Designing a minibinder against a Rossellomorea glycolipid-binding domain

The target is a glycolipid-binding domain-containing protein from Rossellomorea, and the sequence used may represent just one domain of it.

Target sequence: MIRWKNQREETEELSLTEKDGCITIQSTVHHSATEIRYSLELDRSWTFRKGSIRIGDRSLTLHADGSGSWSDGEHGPIEELTGAIDIDISCTPFTNSLPINRMEWVQGRTVSMDVVYLSVPDLTFRKVNQHYTLLRDSNGIREFCYQSPTYESSIFVDREGLVVDYPGLFLRI

The site is built from strands and their adjoining loops. It includes Asn6, Gln7 and Arg8 near the target's N terminus, a patch formed by Asp88, Ser90, Tyr117 and Arg126, and the stretches from Tyr146 to Ser154 and from Tyr166 to Leu171. The binder is a 65-residue helical miniprotein that meets this surface mainly with its first and third helices.

Starting design: MDLFELAMRIKDGTLTKEEARQTFKEMGERLTQQLAENPGDEEIQKKLRLFKGLVRRNAHFVFNQ

Here is the predicted structure of the unmutated complex.
Amino acid sequence: MIRWKNQREETEELSLTEKDGCITIQSTVHHSATEIRYSLELDRSWTFRKGSIRIGDRSLTLHADGSGSWSDGEHGPIEELTGAIDIDISCTPFTNSLPINRMEWVQGRTVSMDVVYLSVPDLTFRKVNQHYTLLRDSNGIREFCYQSPTYESSIFVDREGLVVDYPGLFLRI
Amino acid sequence: MDLFELAMRIKDGTLTKEEARQTFKEMGERLTQQLAENPGDEEIQKKLRLFKGLVRRNAHFVFNQ
Repeated sequence: MIRWKNQREETEELSLTEKDGCITIQSTVHHSATEIRYSLELDRSWTFRKGSIRIGDRSLTLHADGSGSWSDGEHGPIEELTGAIDIDISCTPFTNSLPINRMEWVQGRTVSMDVVYLSVPDLTFRKVNQHYTLLRDSNGIREFCYQSPTYESSIFVDREGLVVDYPGLFLRI
Repeated sequence: MDLFELAMRIKDGTLTKEEARQTFKEMGERLTQQLAENPGDEEIQKKLRLFKGLVRRNAHFVFNQ
């Protein structure tokens, strides 16, 4: 069981299970008036294949083939998302681990990527270009610089590539 | 709007540049006044450090024309 809190002391509890080339995520995020539950299925390379998220009576399921094709099971292919590999879910630091664990990193090198950015609680999504740069790798902690069109921050991860500190947003507990 | 919501709305892209500038100004004035009134308060000092970090990291997105 992995746990984070945000700056408002709201918590997340996440379980990760690896078996037979599949990584399964189950998580519950406790906000003050609501509970968010999500699940992810990743392949053995940490590439997103399926995610479901529920908040109250609303839910969303997204599928990806791992090569840039996306769908939701209700409306067929989602062409605007074509080319994105990873998902970024706004209520959790967990999904930052997807590109971190999927790719190999050289200190000082910036990698540009398209991701599907999923905003919670609205359950809206769009393709966003993001940049990650490995800044430092020391004492079992890697520091990345994360950049989106509107936001920049350091993200610190442990040896498993799981976030320990996302300054001002999330902290491992 | 608290500091967490400000950071999240900047990250989500749900603030205009003008809204972000105004909020940075108002929050900075508020935190600075709170610290002046309570100079040893560790929670106010922490909030101000986080706020200054947020401003420093994101000024080029918010104030760049």

All structures and binding effects here are model predictions, and experiments might show something different. Each mutant is made from the best design so far, the incumbent, and compared with it.

1. D2K reverses the charge of binder Asp2, which sits in the loop before helix 1 and forms a salt bridge with target Arg8. Predicted binding is greatly weakened relative to the incumbent. The model cannot place the mutant reliably, plausibly because an attraction to Arg8 has become a repulsion.

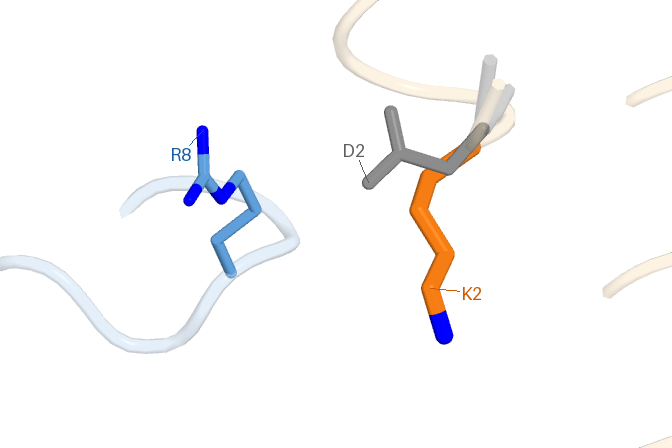
D2K beside target Arg8, with the old side chain in gray, the new one in orange and target residues in blue, as in all the close-ups. Here and below, any dashes link polar atoms that lie close in one sampled model; the description keeps to bonds found in a majority of the models.

2. F4G removes a helix 1 ring that lies against target Asn6, Gln7, Arg8 and Leu169, while F61L replaces a helix 3 ring resting on target Thr150. The model estimates that the pair diminishes binding. Leu61 reaches both Thr150 and Tyr151, but Gly4 only grazes the target. Losing the broad surface of Phe4 is a likely cost, though the two mutations cannot be separated.

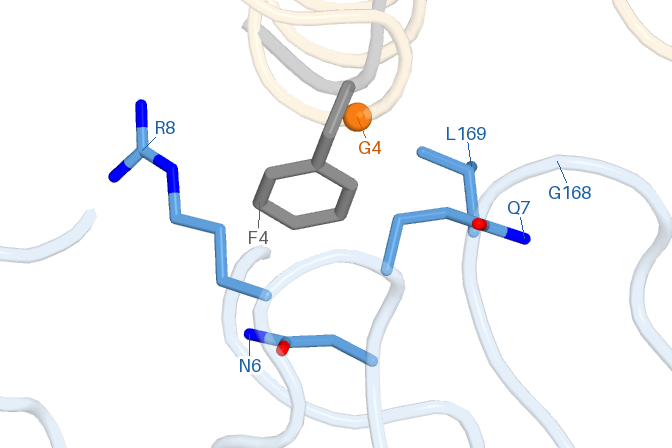
F4G with target Asn6, Gln7, Arg8, Gly168 and Leu169.

3. F4Y adds a hydroxyl to that same ring lying against target Asn6, Gln7, Arg8 and Leu169. Predicted binding goes up, and this mutant becomes the incumbent. Tyr4 keeps the same partners, while binder Asp2, Ala7 and Leu50 gain contact with target Arg8, Leu169 and Pro167, respectively. No hydrogen bond from the hydroxyl is evident, so the gain may reflect better overall seating.

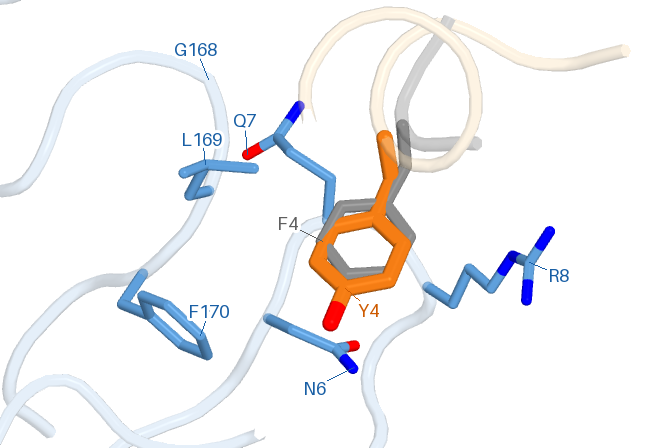
F4Y with target Asn6, Gln7, Arg8, Leu169 and Phe170.

4. I10V shortens binder Ile10, which leans on target Tyr151 and hydrogen-bonds through its backbone to Thr150. L50I reshapes a helix 3 residue covering target Pro167 and Gly168. Together they produce a predicted loss in binding. Val10 keeps the same partners, but Ile50 no longer reaches Pro167, and binder Ala7 leaves Leu169. Looser packing is a reasonable explanation, with either mutation possibly responsible.

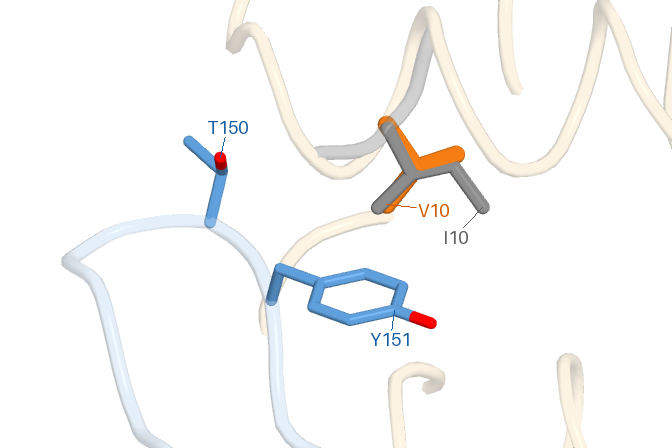
I10V with target Thr150 and Tyr151.

5. K11E reverses the charge of binder Lys11 in helix 1, which forms a salt bridge with target Asp88, hydrogen-bonds to Tyr117 and lies against Tyr146 and Tyr151. Modelled affinity sinks far below the incumbent's. No dependable binding arrangement emerges. Putting a carboxylate near Asp88 is probably unfavorable, at least with the rest of the binder unchanged.

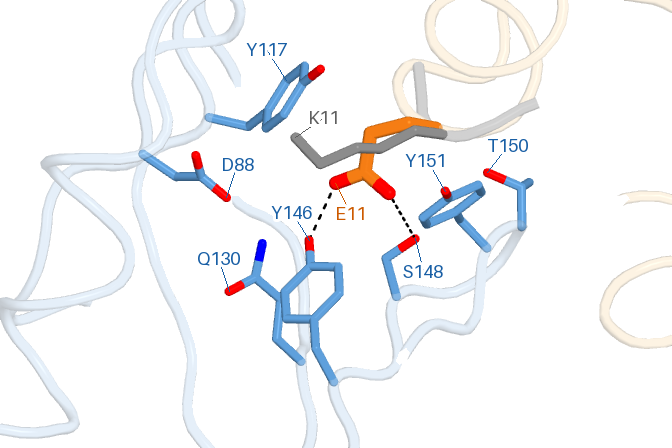
K11E with target Asp88, Tyr117, Tyr146 and Tyr151.

6. Y4E puts an acid in place of the binder ring spanning target Asn6, Gln7, Arg8 and Leu169. The complex is predicted to be much weaker, and the binder's position becomes uncertain. Glutamate could in principle pair with Arg8, but it presumably cannot replace a flat surface that also covers the nonpolar Leu169.

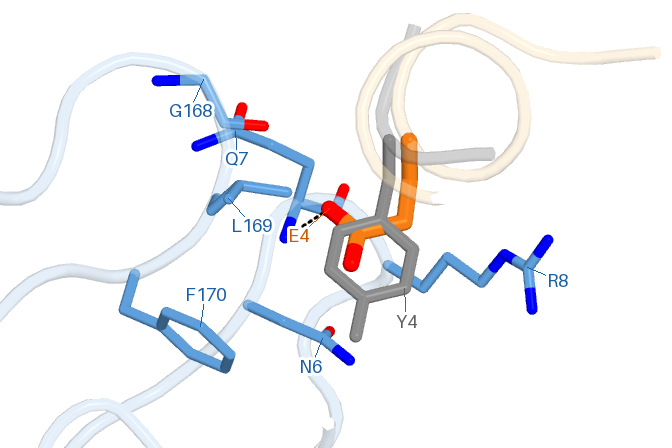
Y4E with target Asn6, Gln7, Arg8 and Leu169.

7. D12W replaces binder Asp12, which touches and hydrogen-bonds to target Tyr117 and makes a backbone hydrogen bond to Arg126. Computed binding is weakened. The indole spreads over Ser90, Tyr117, Leu118 and Ser119, and the backbone bond survives. However, the hydrogen bond to Tyr117 goes, and neighboring binder Lys11 loses its bonds to Asp88 and Tyr117. The extra surface apparently does not repay the disturbed polar network.

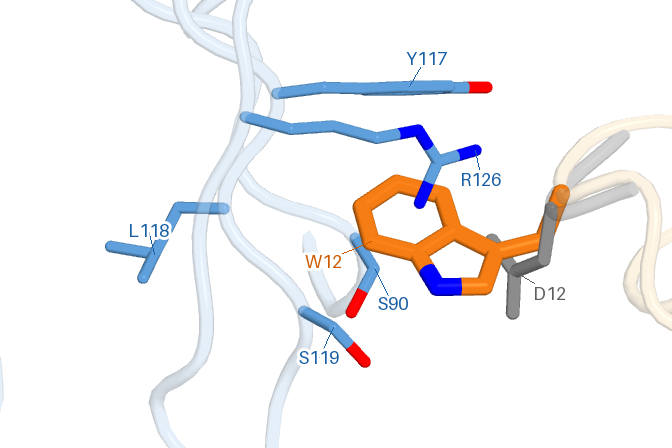
D12W with target Ser90, Tyr117, Leu118, Ser119 and Arg126.

8. Y4V substitutes a small, branched side chain for the binder ring covering target Asn6, Gln7, Arg8 and Leu169. The model estimates that this diminishes binding. Val4 reaches only Gln7, which suggests that hydrophobicity alone is insufficient and that the position needs the breadth of a ring.

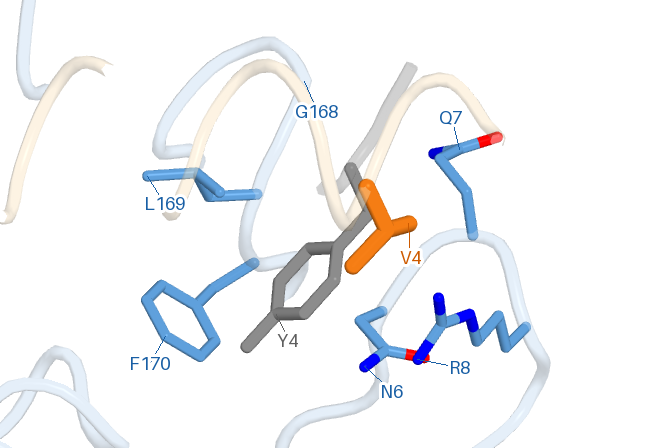
Y4V with target Asn6, Gln7, Arg8 and Leu169.

9. K11F removes the binder amine that bonds to target Asp88 and Tyr117, and R57T shortens a helix 3 residue lying along target Glu152 and Ser153. Predicted binding goes down sharply, and the model finds no convincing placement. The pair removes positive charge near Asp88 and Glu152, a plausible cost, but neither mutation is tested alone.

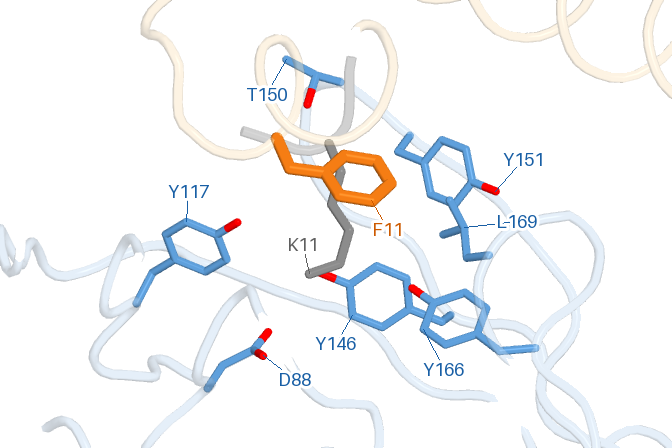
K11F with target Asp88, Tyr117, Tyr146 and Tyr151.

10. E5Q neutralizes binder Glu5, another salt-bridge partner of target Arg8. N58R replaces a helix 3 residue that touches target Tyr151 and hydrogen-bonds to the Glu152 backbone. They produce a large predicted loss in binding. Gln5 scarcely meets Arg8, and Arg58 bonds to the Thr150 backbone instead. Binder Ala7 and Leu50 also lose contacts, so disruption in either helix could contribute.

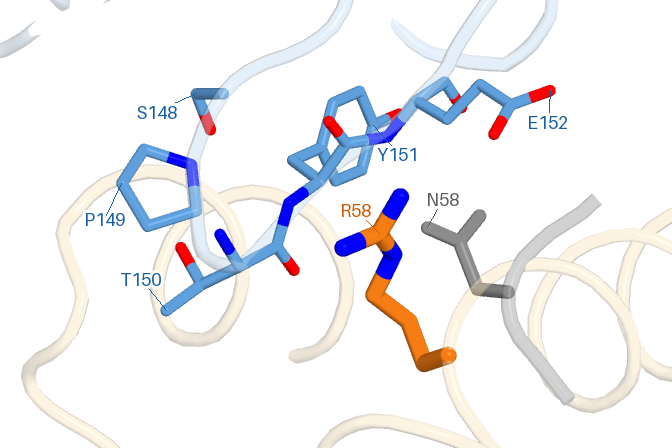
N58R with target Thr150, Tyr151 and Glu152.

11. I10L changes the branching of the binder residue beside target Tyr151 and Thr150, while K11E again replaces the lysine paired with target Asp88. Modelled affinity stays about level with the incumbent's, and the incumbent is retained. Leu10 keeps the same partners. Glu11 sits close to the like-charged Asp88 but hydrogen-bonds to Tyr146 and, through the backbone, to Ser148. Since K11E alone fares so poorly, Leu10 seems to help accommodate it, though the contacts do not explain how.

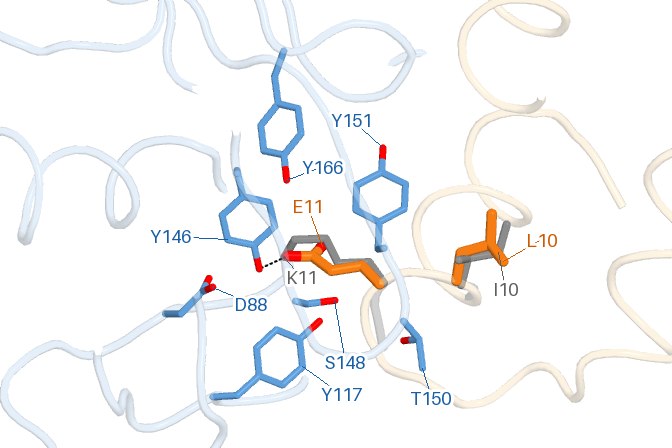
K11E and I10L with target Asp88, Tyr146, Ser148, Thr150 and Tyr151.

12. F61R replaces the helix 3 ring that, in the incumbent, rests on target Pro149, Thr150 and Tyr151. The complex is predicted to be tighter, and this mutant becomes the incumbent. Arg61 still lies against Pro149 and Thr150 and adds a salt bridge with Glu152, while binder Lys11 gains a backbone hydrogen bond to Thr150. Arginine probably suits this spot because its long chain preserves packing while its charged tip reaches the acid.

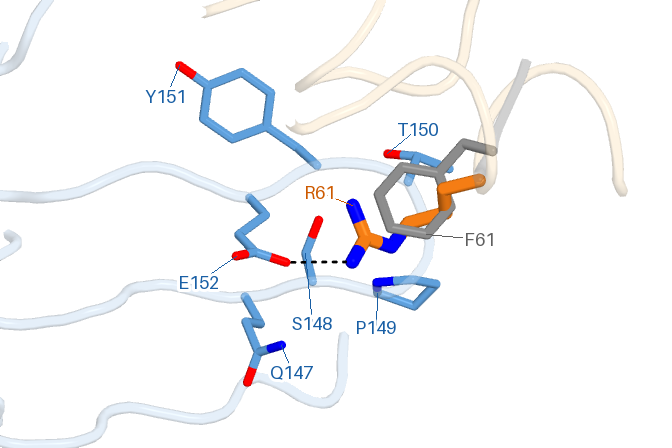
F61R with target Pro149, Thr150, Tyr151 and Glu152.

13. N58Q lengthens the binder amide that touches target Tyr151 and bonds to the Glu152 backbone. Computed binding is weakened. Gln58 keeps both interactions, but binder Leu50 leaves Pro167 and Gly168, and Ala7 leaves Leu169. Although other contacts appear, the extra methylene may shift the binder away from this nonpolar patch.

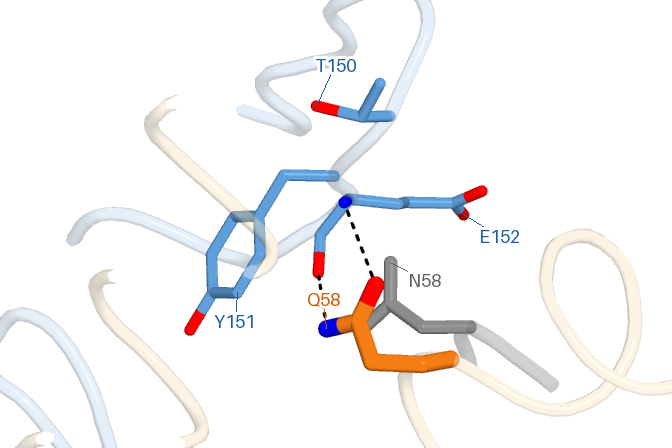
N58Q with target Thr150, Tyr151 and Glu152.

14. E5S shortens the binder acid paired with target Arg8, and A7M enlarges the helix 1 alanine touching target Leu169. The model estimates that they diminish binding. Ser5 offers Arg8 only a hydrogen bond, while Met7 contacts Gly168 and Leu169, and binder Leu50 loses Pro167. The missing salt bridge, crowding by methionine, or both could be responsible.

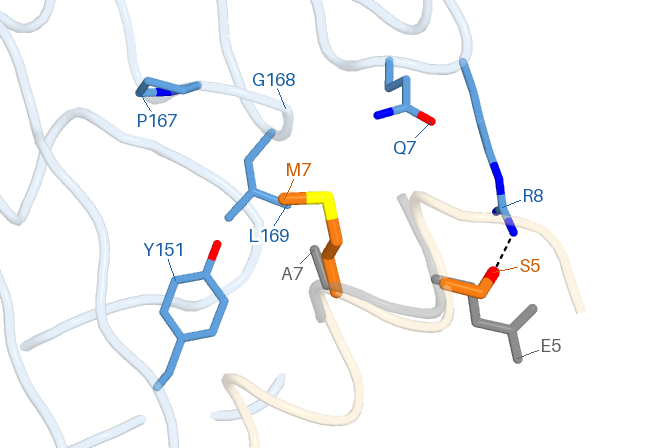
A7M and E5S with target Arg8, Pro167, Gly168 and Leu169.

15. K11V shortens the binder lysine that runs past target Tyr146 and Tyr151 to bond with Asp88 and Tyr117. Predicted binding goes down steeply. Val11 touches Tyr117 and Tyr151 and keeps the backbone bond to Thr150, but reaches neither Asp88 nor Tyr146. This pocket seems to prefer a longer side chain with a polar tip.

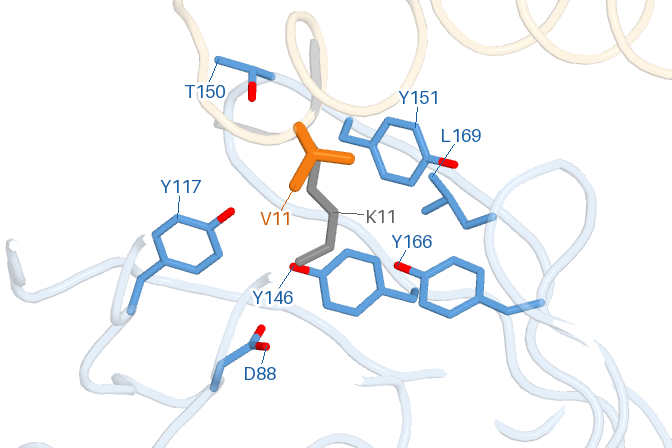
K11V with target Asp88, Tyr117, Tyr146, Thr150 and Tyr151.

16. L50I alters the binder leucine over target Pro167 and Gly168, and N58L removes the amide bonded to the target's Glu152 backbone. The pair produces a large predicted loss in binding. Ile50 makes only glancing contact, and Leu58 lies against Tyr151 and Glu152 without the hydrogen bond. Both changes are plausible costs, and their shares are unknown.

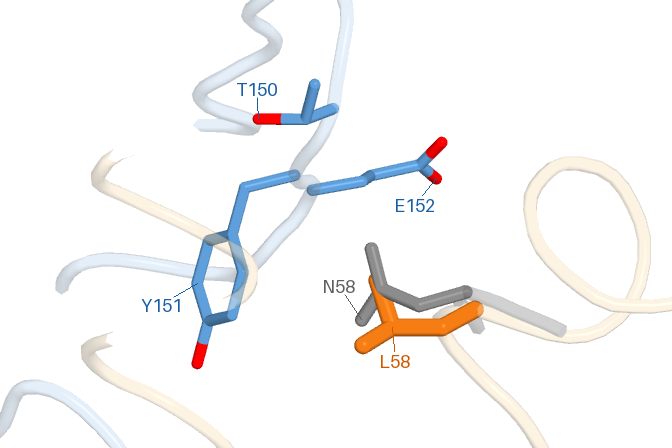
N58L with target Thr150, Tyr151 and Glu152.

17. A7N puts an amide on the binder residue touching target Leu169, and K47E reverses the charge of a helix 3 lysine that just brushes target Gln7. Modelled affinity rises above the incumbent's, so both mutations are carried forward. Asn7 keeps Leu169 and adds packing and a hydrogen bond with Tyr151, whereas Glu47 makes no persistent contact. Asn7 offers the more direct explanation, but a charge effect from Glu47 cannot be excluded.

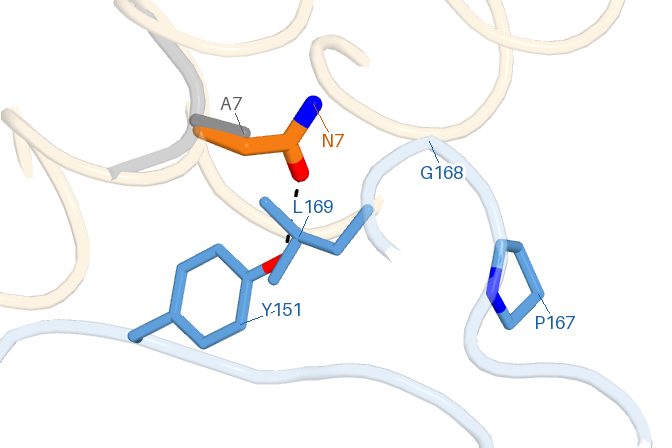
A7N with target Tyr151, Pro167, Gly168 and Leu169.

18. N7D converts the binder amide between target Tyr151 and Leu169 into an acid of similar shape. The complex is predicted to be weaker. Asp7 keeps the same contacts, including the hydrogen bond, so these do not explain the loss. One possibility is the cost of partly burying a charge beside Leu169.

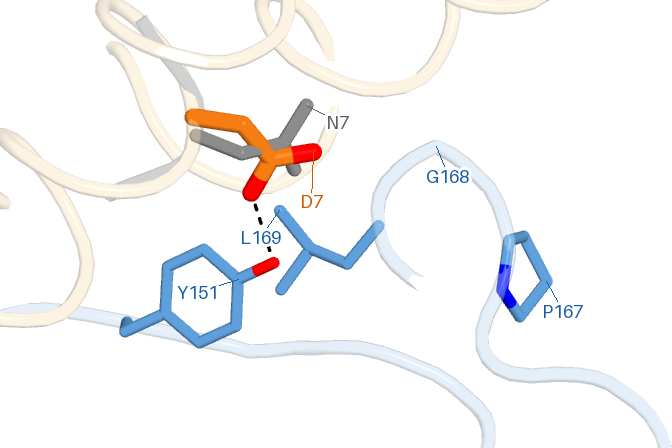
N7D with target Tyr151, Pro167, Gly168 and Leu169.

The best design overall is mutant 17, which carries F4Y, A7N, K47E and F61R. It is predicted to bind far better than the starting design, and its interface is modelled with confidence.

Final design: MDLYELNMRIKDGTLTKEEARQTFKEMGERLTQQLAENPGDEEIQKELRLFKGLVRRNAHRVFNQ

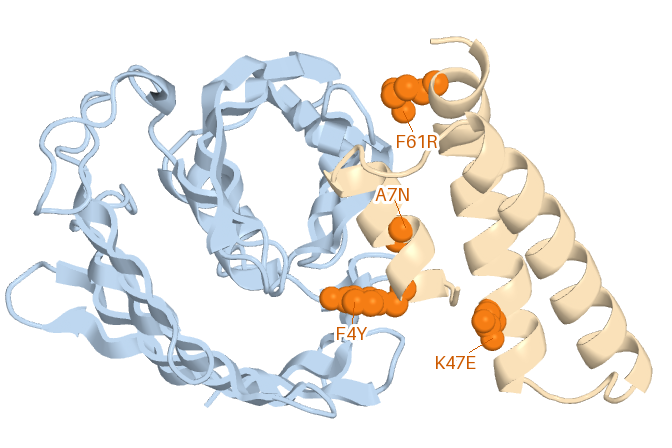
The final complex, with the target in pale blue, the binder in pale orange and the side chains that differ from the start as orange spheres.

On the binder's first helix and the loop before it, the predictions favor acids at positions 2 and 5 facing target Arg8, although position 5 is only ever changed alongside another mutation. Position 4 needs an aromatic ring, preferably tyrosine, across target Asn6 to Arg8 and Leu169. Position 7 does well with a small, neutral amide that bonds to target Tyr151. Binder Ile10 and the untested Met8 supply further packing. Lysine is the safest choice at position 11, reaching past the target's tyrosines to Asp88, and Asp12 is preferred to tryptophan beside Tyr117.

On the third helix, the predictions favor keeping binder Leu50 over target Pro167 and Gly168, Asn58 at the Glu152 backbone, and Arg61 paired with the Glu152 side chain. They argue against a positive charge at position 2, a small or acidic residue at 4, an acid at 7 and a short hydrophobe at 11, where glutamate is tolerated only alongside Leu10. Extra bulk at 12 or 58 is also disfavored, apparently because it unsettles contacts elsewhere in the interface.